User: The target is an NAD(P)H-dependent FMN reductase from Alkalibacterium, or possibly one domain of it: MITIGIVSFGFENKRECKKLAQRIKTVTRQLQSYTHPVIFNRIEAADFNLNKNDEKEDWIKAISKHDGFVFLIPKHSEGIIDDLSYALGMCSSELANKPLLVIYYGVEDKYGQQVDIIEMARSFEMPVLYNSVILPYLDHKRATAFELFQQTEDKTASEIEKLLYWTMGMKYTRTMLRQEDNGAS

The starting design is a 70-residue minibinder: MTGKDFIKILEELAKTNPNAKEFLELAKKHPEWFDSVFENEEAKLQIFKLLSKIKPKYEKIYEKLKKELQ

Modelled complex:
């Protein structure tokens, strides 16, 4: 069994991130080619006050329980890179050798700086899927946002399926290493 | 490197590592899944980085893959 953390950084968009994570879970239930048990858990970074030691420890523990990750990240945001660096930097050992799919969200609103976290994820030794997914806001007042999400469902399912294969391969490789360490003096 | 090549590595490790034996059975059941993993150079590099900690002979493969990525 493998466990995937859907980690969202909804400092300004908690409700949107919750809806997107639920949609991602729904898309994954339609994967008929994957036969191994998988659990998807939602983790919202904005639910943790990382300046408090007990909540910081809870955040690190929540991250550490997962074998692979989906990060939900605003496509354009001011200051999000600093927030990501702070929250993820304290989990670097818990993230290492665990694969990552980045899902950007937001409409083609060019408000704020374009976000790119690939180099940051690589610095944490996370293998990253190259084909990023972009999702619109589900709370957008225009019907086109819902239609855009439906058009991306096949790509989203395909990239999540690749993430599952990577997660399984990396999980069992780490498990073999743990066995050798237990046998070493 | 392909899923079939990785199965050969798992067969060798399974002689002394019970977790490798379990992984071997999974890999034999789904070799096309691991072919998908080994198509990605970052995933392959990270797998061999970990394997090099298990057996020194994989360190040369890891270093070769690391140079090819640069």
């Amino acid at each position: 069994m493998i466990t995937i953390g859907i980690v969202s950084f909804g400092f300004e968009n908690k409700r949107e991130c919750k809806k997107l994570a639920q949609r991602i879970k729904t898309v994954t239930r339609q994967l008929q080619s994957y036969t191994h048990p998988v659990i998807f858990n939602r983790i919202e970074a904005a639910d943790f006050n990382l300046n408090k030691n007990d909540e910081k420890e809870d955040w690190i523990k929540a991250i550490s329980k997962h074998d692979g990750f989906v990060f939900l990240i605003p496509k354009h945001s001011e200051g999000i890179i600093d927030d990501l660096s702070y929250a993820l930097g304290m989990c670097s050992s818990e993230l290492a050798n665990k694969p990552l799919l980045v899902i950007y969200y937001g409409v083609e609103d060019k408000y704020g700086q374009q976000v790119d976290i690939i180099e940051m994820a690589r610095s944490f030794e996370m293998p990253v899927l190259y084909n990023s997914v972009i999702l619109p806001y589900l709370d957008h007042k225009r019907a086109t946002a819902f239609e855009l999400f439906q058009q991306t469902e096949d790509k989203t399912a395909s990239e999540i399926e690749k993430l599952l294969y990577w997660t399984m391969g990396m999980k069992y490789t780490r498990t073999m290493l743990r066995q050798e360490d237990n046998g070493a003096s | 490197m392909t899923g079939k090549d990785f199965i050969k590595i798992l067969e060798e490790l399974a002689k002394t590592n019970p977790n490798a034996k379990e992984f071997l059975e999974l890999a034999k059941k789904h070799p096309e899944w691991f072919d998908s993993v080994f198509e990605n150079e970052e995933a392959k590099l990270q797998i061999f980085k970990l394997l090099s900690k298990i057996k020194p002979k994989y360190e040369k493969i890891y270093e070769k893959l690391k140079k090819e990525l640069q």

Where do they meet?

Advisor: Mainly along a helical stretch of the target from Lys162 to Gln179, rich in aromatic residues and methionines. Beside it lie target Arg122 and loop residues 33–36, Asn97 and 125–127. All structures and changes in binding here are computed, with none measured.

User: Each step is compared with the incumbent, the best design so far. Does valine in place of binder Ala43 strengthen predicted binding?

Advisor: Yes, greatly, and it becomes the incumbent. Both residues sit in the fourth helix against target Trp166. Valine's two extra methyl groups probably fill that hydrophobic space better. Nearby, binder Gln46 gains a hydrogen bond to target Asn97.

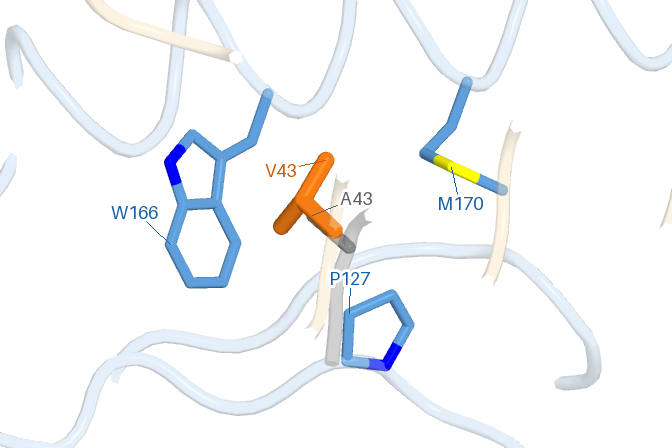
Valine in place of Ala43 near Pro127, Trp166 and Met170, with the old side chain gray, the new one orange and target residues blue. Each close-up shows one of several predicted models, with close polar atoms joined by dashes; the text follows the consensus of the predictions, so the two can differ.

User: Should valine in place of binder Ser36 be considered a gain?

Advisor: Yes, it gains predicted binding and is kept. This third-helix position touches target Tyr165 either way, but a nonpolar side chain plausibly suits the ring better than a hydroxyl does.

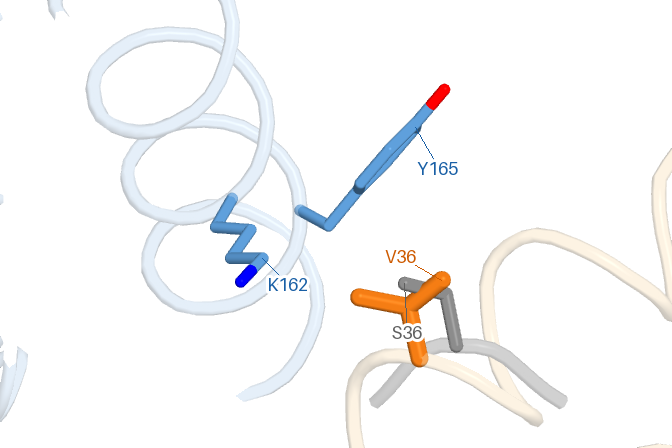
Valine in place of Ser36, with target Lys162 and Tyr165.

User: With tyrosine in place of binder Leu26, binding stays about equal. True or false?

Advisor: False; it is predicted to be worse, so leucine stays. Tyrosine keeps this second-helix position's contacts with target Met168 and Tyr172 and adds His36. However, binder Trp33 loses target Tyr34, so the larger ring may unsettle its neighbors.

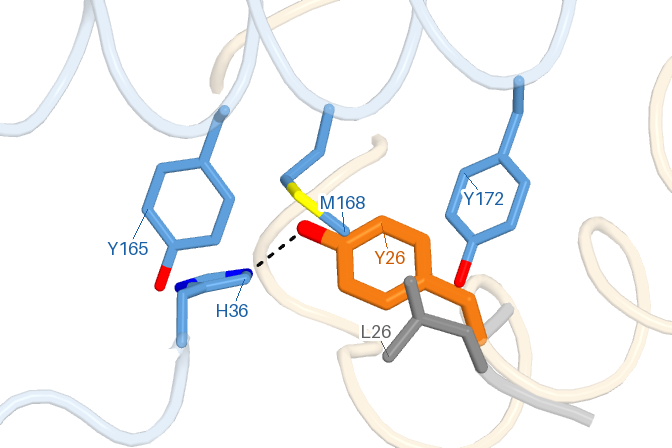
Tyrosine in place of Leu26, with target His36, Tyr165, Met168 and Tyr172.

User: Say the binder has lysine in place of Glu42, asparagine in place of Gln46 and lysine in place of Ile54. Gain, loss or no real change?

Advisor: A large predicted loss, and the incumbent stands. The variant has no reliable modelled placement, so its contacts are unknown. Previously, Glu42 pairs with target Arg122, Gln46 hydrogen-bonds to Asn97 and the Glu125 backbone, and Ile54 rests on Met176 and Leu177. Charge reversal, shorter reach or lost hydrophobic contact could each contribute.

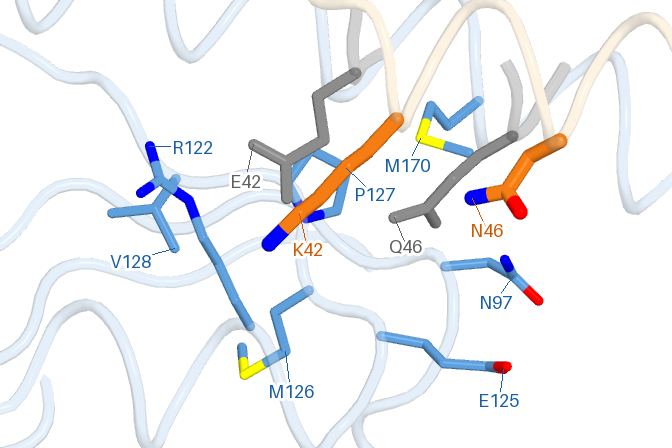
Asparagine in place of Gln46 and lysine in place of Glu42, laid onto the earlier design's pose, near target Asn97, Arg122, Glu125 and Pro127.

User: Does arginine in place of binder Lys49 bring stronger binding?

Advisor: No; predicted binding matches the incumbent, which stays. Either positive side chain forms a salt bridge with target Glu125.

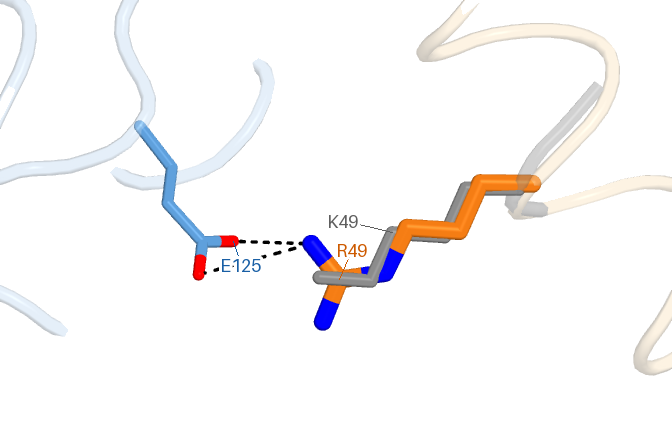
Arginine in place of Lys49, with target Glu125.

User: Does proline in place of binder Glu32 count as a gain?

Advisor: No, it loses much predicted binding and is dropped. Neither residue steadily touches the target. Proline lacks a backbone amide hydrogen and restricts backbone geometry, so it may distort the third helix; neighboring binder Trp33 loses target Thr35.

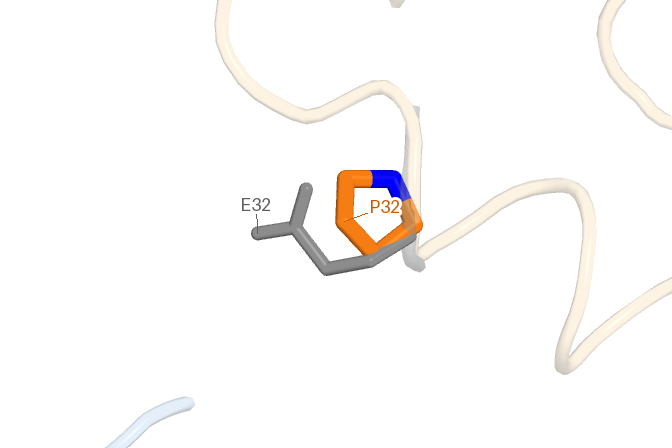
Proline in place of Glu32, with no target residue close enough to be drawn.

User: Asparagine in place of binder Leu50 binds about as well as the incumbent. True or false?

Advisor: True in the prediction, so leucine remains. Leucine touches target Asn97 and Thr173, while asparagine touches Thr173 and Leu177. This position apparently tolerates a polar side chain.

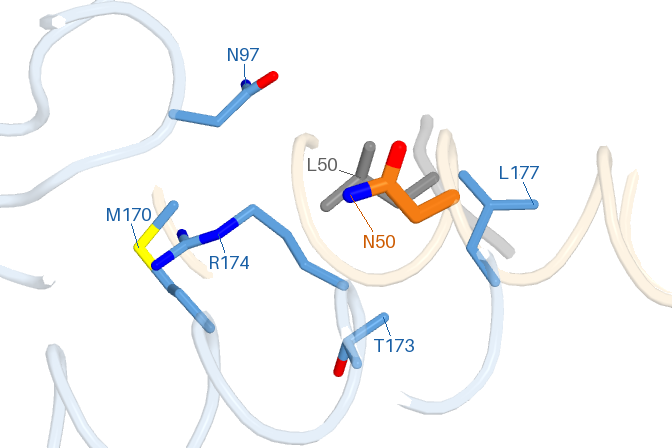
Asparagine in place of Leu50, with target Asn97, Thr173 and Leu177.

User: Suppose the binder has tryptophan in place of both Ala20 and Phe23, and asparagine in place of Trp33. Gain, loss or neither?

Advisor: A large predicted loss, so none is kept. Trp20 spreads onto target Gly169 and Tyr172, formerly Phe23's partners, while Trp23 shifts toward Tyr165. Asn33 keeps only Tyr165, giving up the target's 34–36 loop and Met168. Binder Asn17 also loses its hydrogen bonds. No single substitution can be blamed.

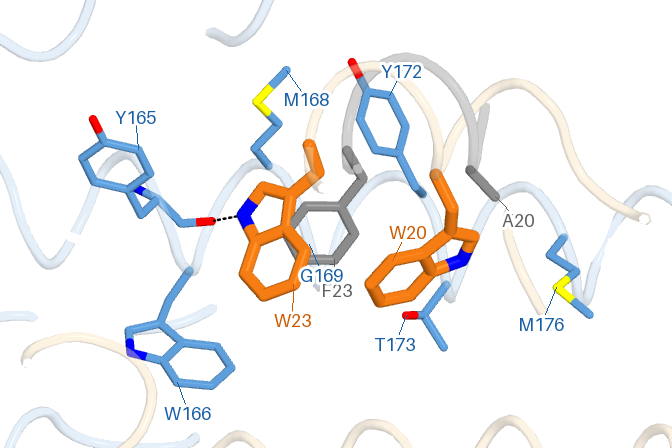
Tryptophan in place of Phe23 and Ala20, with the old binder laid onto the new pose, near target Tyr165, Gly169, Tyr172 and Met176.

User: Is binding stronger with valine in place of binder Ala20, phenylalanine in place of Gln46 and methionine in place of Leu51?

Advisor: No, predicted binding weakens, and the incumbent holds. Val20 still touches target Met176, and Met51, like leucine, only grazes Thr173. Phe46 lies against target residues 125–127 and Met170 but cannot make glutamine's hydrogen bonds. That is one plausible cost, though the effects are not separated.

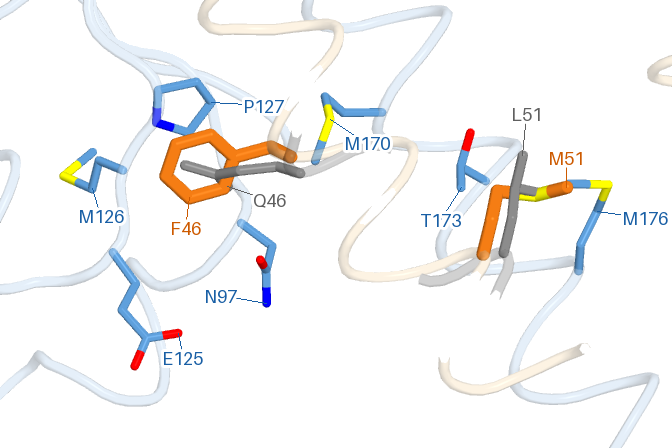
Phenylalanine in place of Gln46 and methionine in place of Leu51, near target Asn97, Pro127, Met170 and Thr173.

User: Should leucine in place of binder His30 be called a gain?

Advisor: No, it loses predicted binding and is set aside. Histidine, in a loop, just brushes target Thr35. Leucine reaches His36 and Met168, but binder Trp33 loses target Tyr34, so the new contacts may come at a neighbor's expense.

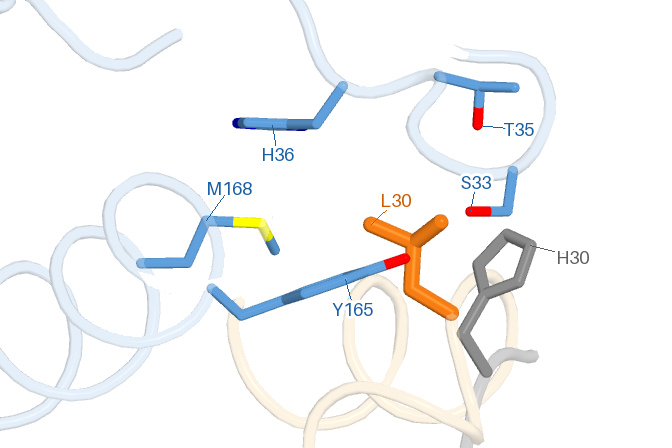
Leucine in place of His30, with target Thr35, His36 and Met168.

User: Arginine in place of binder Leu26 leaves binding about level. True or false?

Advisor: False; the variant is predicted to bind worse and is dropped. Arginine hydrogen-bonds to target His36 and Tyr172 but gives up Met168, and binder Trp33 again loses target Tyr34. Together with the tyrosine result, this suggests limited room here.

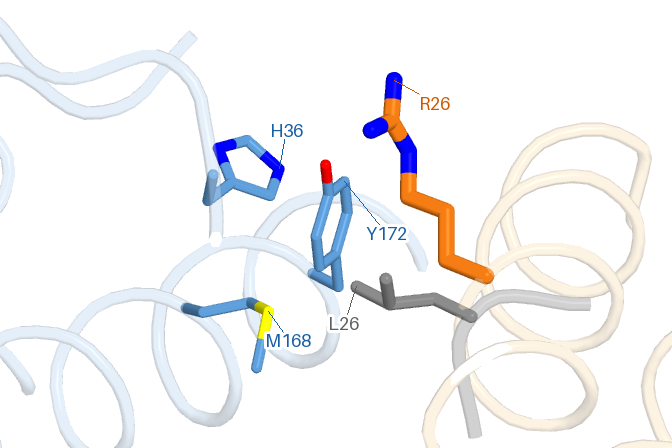
Arginine in place of Leu26, with target His36, Met168 and Tyr172.

User: Say phenylalanine goes in place of binder Val43. Gain, loss or no real change?

Advisor: A large predicted loss, so valine stays. In the incumbent, valine nestles among target Pro127, Trp166 and Met170. Phenylalanine trades Pro127 for Gly169. Alanine seems too small for this space and phenylalanine too large.

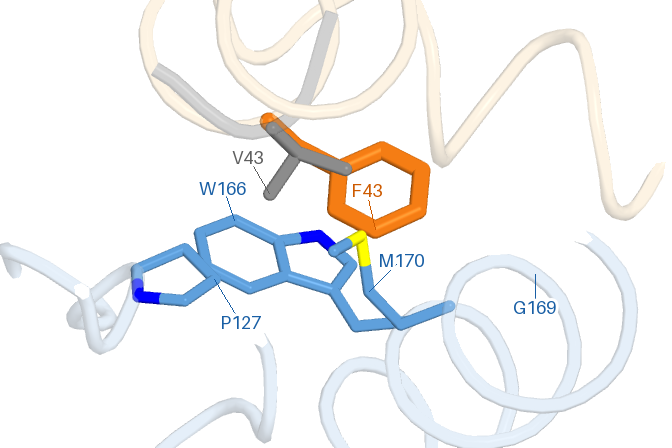
Phenylalanine in place of Val43, with target Pro127, Trp166, Gly169 and Met170.

User: Does binding improve with leucine in place of binder Phe23, glutamine in place of Glu42 and valine in place of Lys49?

Advisor: No, it is predicted to weaken, and none is adopted. Leu23 retains target Tyr172 but loses Gly169 and Met176. The other two substitutions remove the salt bridges to target Arg122 and Glu125. Lost packing and lost charge pairing could both matter.

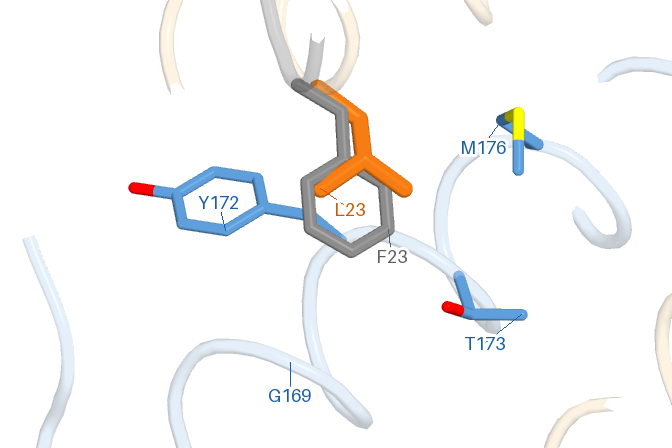
Leucine in place of Phe23, with target Gly169, Tyr172 and Met176.

User: Is it a gain to have lysine in place of binder Pro18, glutamate in place of Lys29 and asparagine in place of Leu50?

Advisor: Yes, predicted binding rises, and all three enter the incumbent. Lys18 gives up proline's contact with target Gln179, and position 29 has no steady contact either way. Asn50 hydrogen-bonds to target Asn97 and touches Leu177, while binder Leu51 settles onto target Thr173. Asn50 alone is neutral, so the gain seems to need at least one of the others; the contacts don't show how.

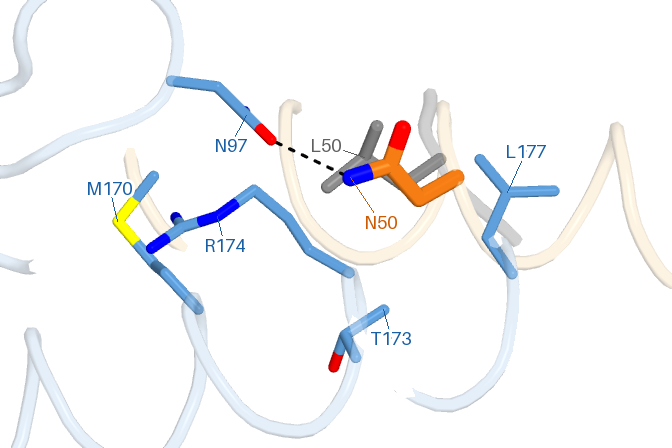
Asparagine in place of Leu50, near target Asn97, Met170, Thr173 and Leu177.

User: Isoleucine in place of binder Glu42 binds about equally. True or false?

Advisor: True as predicted, and glutamate is retained. In this incumbent it has no salt bridge to target Arg122 and simply rests on Pro127, as isoleucine does.

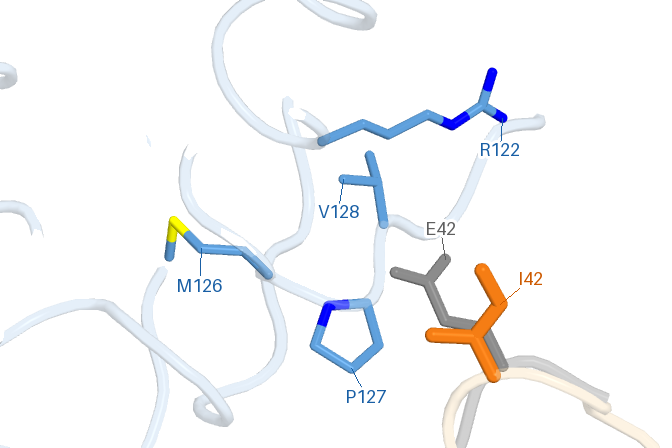
Isoleucine in place of Glu42, with target Arg122 and Pro127.

User: Suppose phenylalanine goes in place of binder Asn50. Gain, loss or neither?

Advisor: A predicted loss, so asparagine stays. The ring reaches more of the target, including Met170, Thr173 and Arg174, but the hydrogen bond to Asn97 disappears and binder Leu51 loses target Thr173. Since leucine is tolerated without that bond, bulk is the likelier problem.

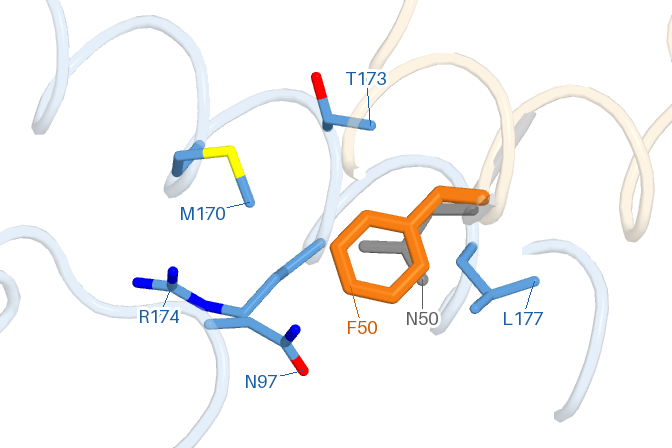
Phenylalanine in place of Asn50, with target Asn97, Met170, Thr173, Arg174 and Leu177.

User: Do phenylalanine in place of binder Lys18, methionine in place of Ala20 and phenylalanine in place of Leu26 strengthen binding?

Advisor: No, predicted binding falls sharply, and the incumbent remains. The binder adopts a different pose. Phe18 meets target Trp166, position 20 moves from Met176 to Tyr165 and Trp166, and position 26 loses His36 and Tyr172. The added bulk may collectively disfavor the original fit.

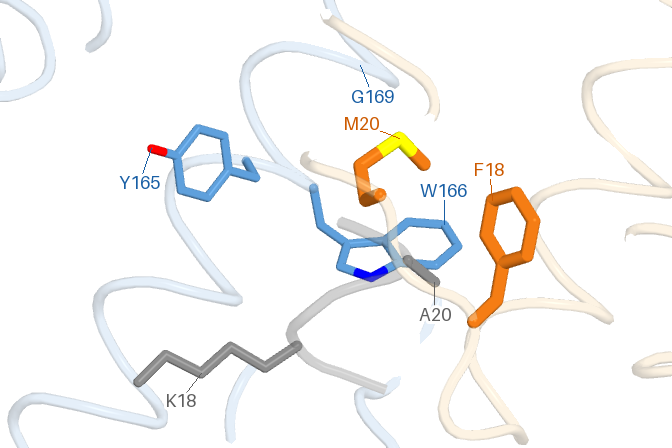
Methionine in place of Ala20 and phenylalanine in place of Lys18, with the old binder laid onto the new pose, near target Tyr165, Trp166 and Gly169.

User: Should glutamine in place of binder Lys18 be considered a gain?

Advisor: No, it is predicted to be neutral, so lysine stays. Glutamine adds a backbone-mediated hydrogen bond with target Gln179, where lysine has no steady contact, but this peripheral bond apparently contributes little.

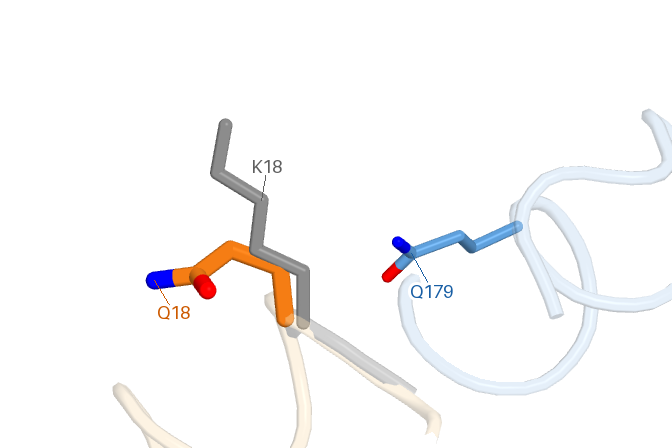
Glutamine in place of Lys18, with target Gln179.

User: Which design is best overall?

Advisor: The one carrying Lys18, Glu29, Val36, Val43 and Asn50. It is predicted to bind far better than the start, with a confidently modelled interface.

Its sequence is: MTGKDFIKILEELAKTNKNAKEFLELAKEHPEWFDVVFENEEVKLQIFKNLSKIKPKYEKIYEKLKKELQ

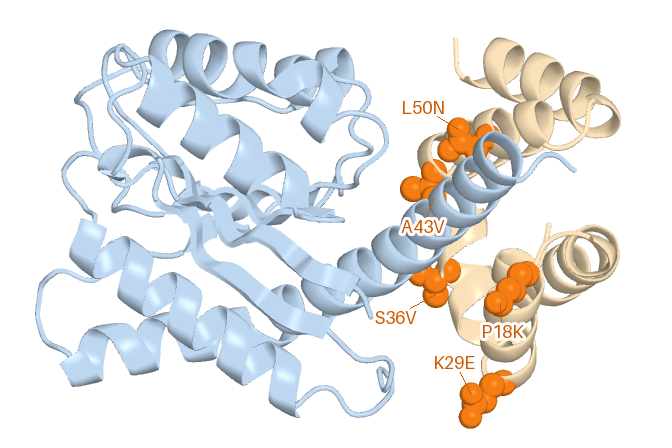
The whole final complex, with the target pale blue, the binder pale orange and side chains that differ from the start as orange spheres.

User: What does this target want from a binder?

Advisor: The predictions favor closely fitted hydrophobic side chains along its helix. The clearest evidence is for valine at binder position 43, against target Pro127, Trp166 and Met170, and at 36, against Tyr165. Leucine at 26 beats both tyrosine and arginine.

The modelled interface also rests on binder Phe23 over target Gly169, Tyr172 and Met176, Trp33 between the 33–36 loop and Tyr165, Ile47 on Met170, and Ala20 and Ile54 at Met176. Binder Gln46 and Asn50 offer amides to target Asn97. These roles are less certain, since most of these positions are changed only in combination or not at all. Binder positions 18, 42 and 49 allow some variation.

The predictions disfavor larger side chains at 26, phenylalanine at 43 or 50, leucine at 30 and proline at 32. Extra contacts often accompany weaker predicted binding when neighboring residues lose theirs.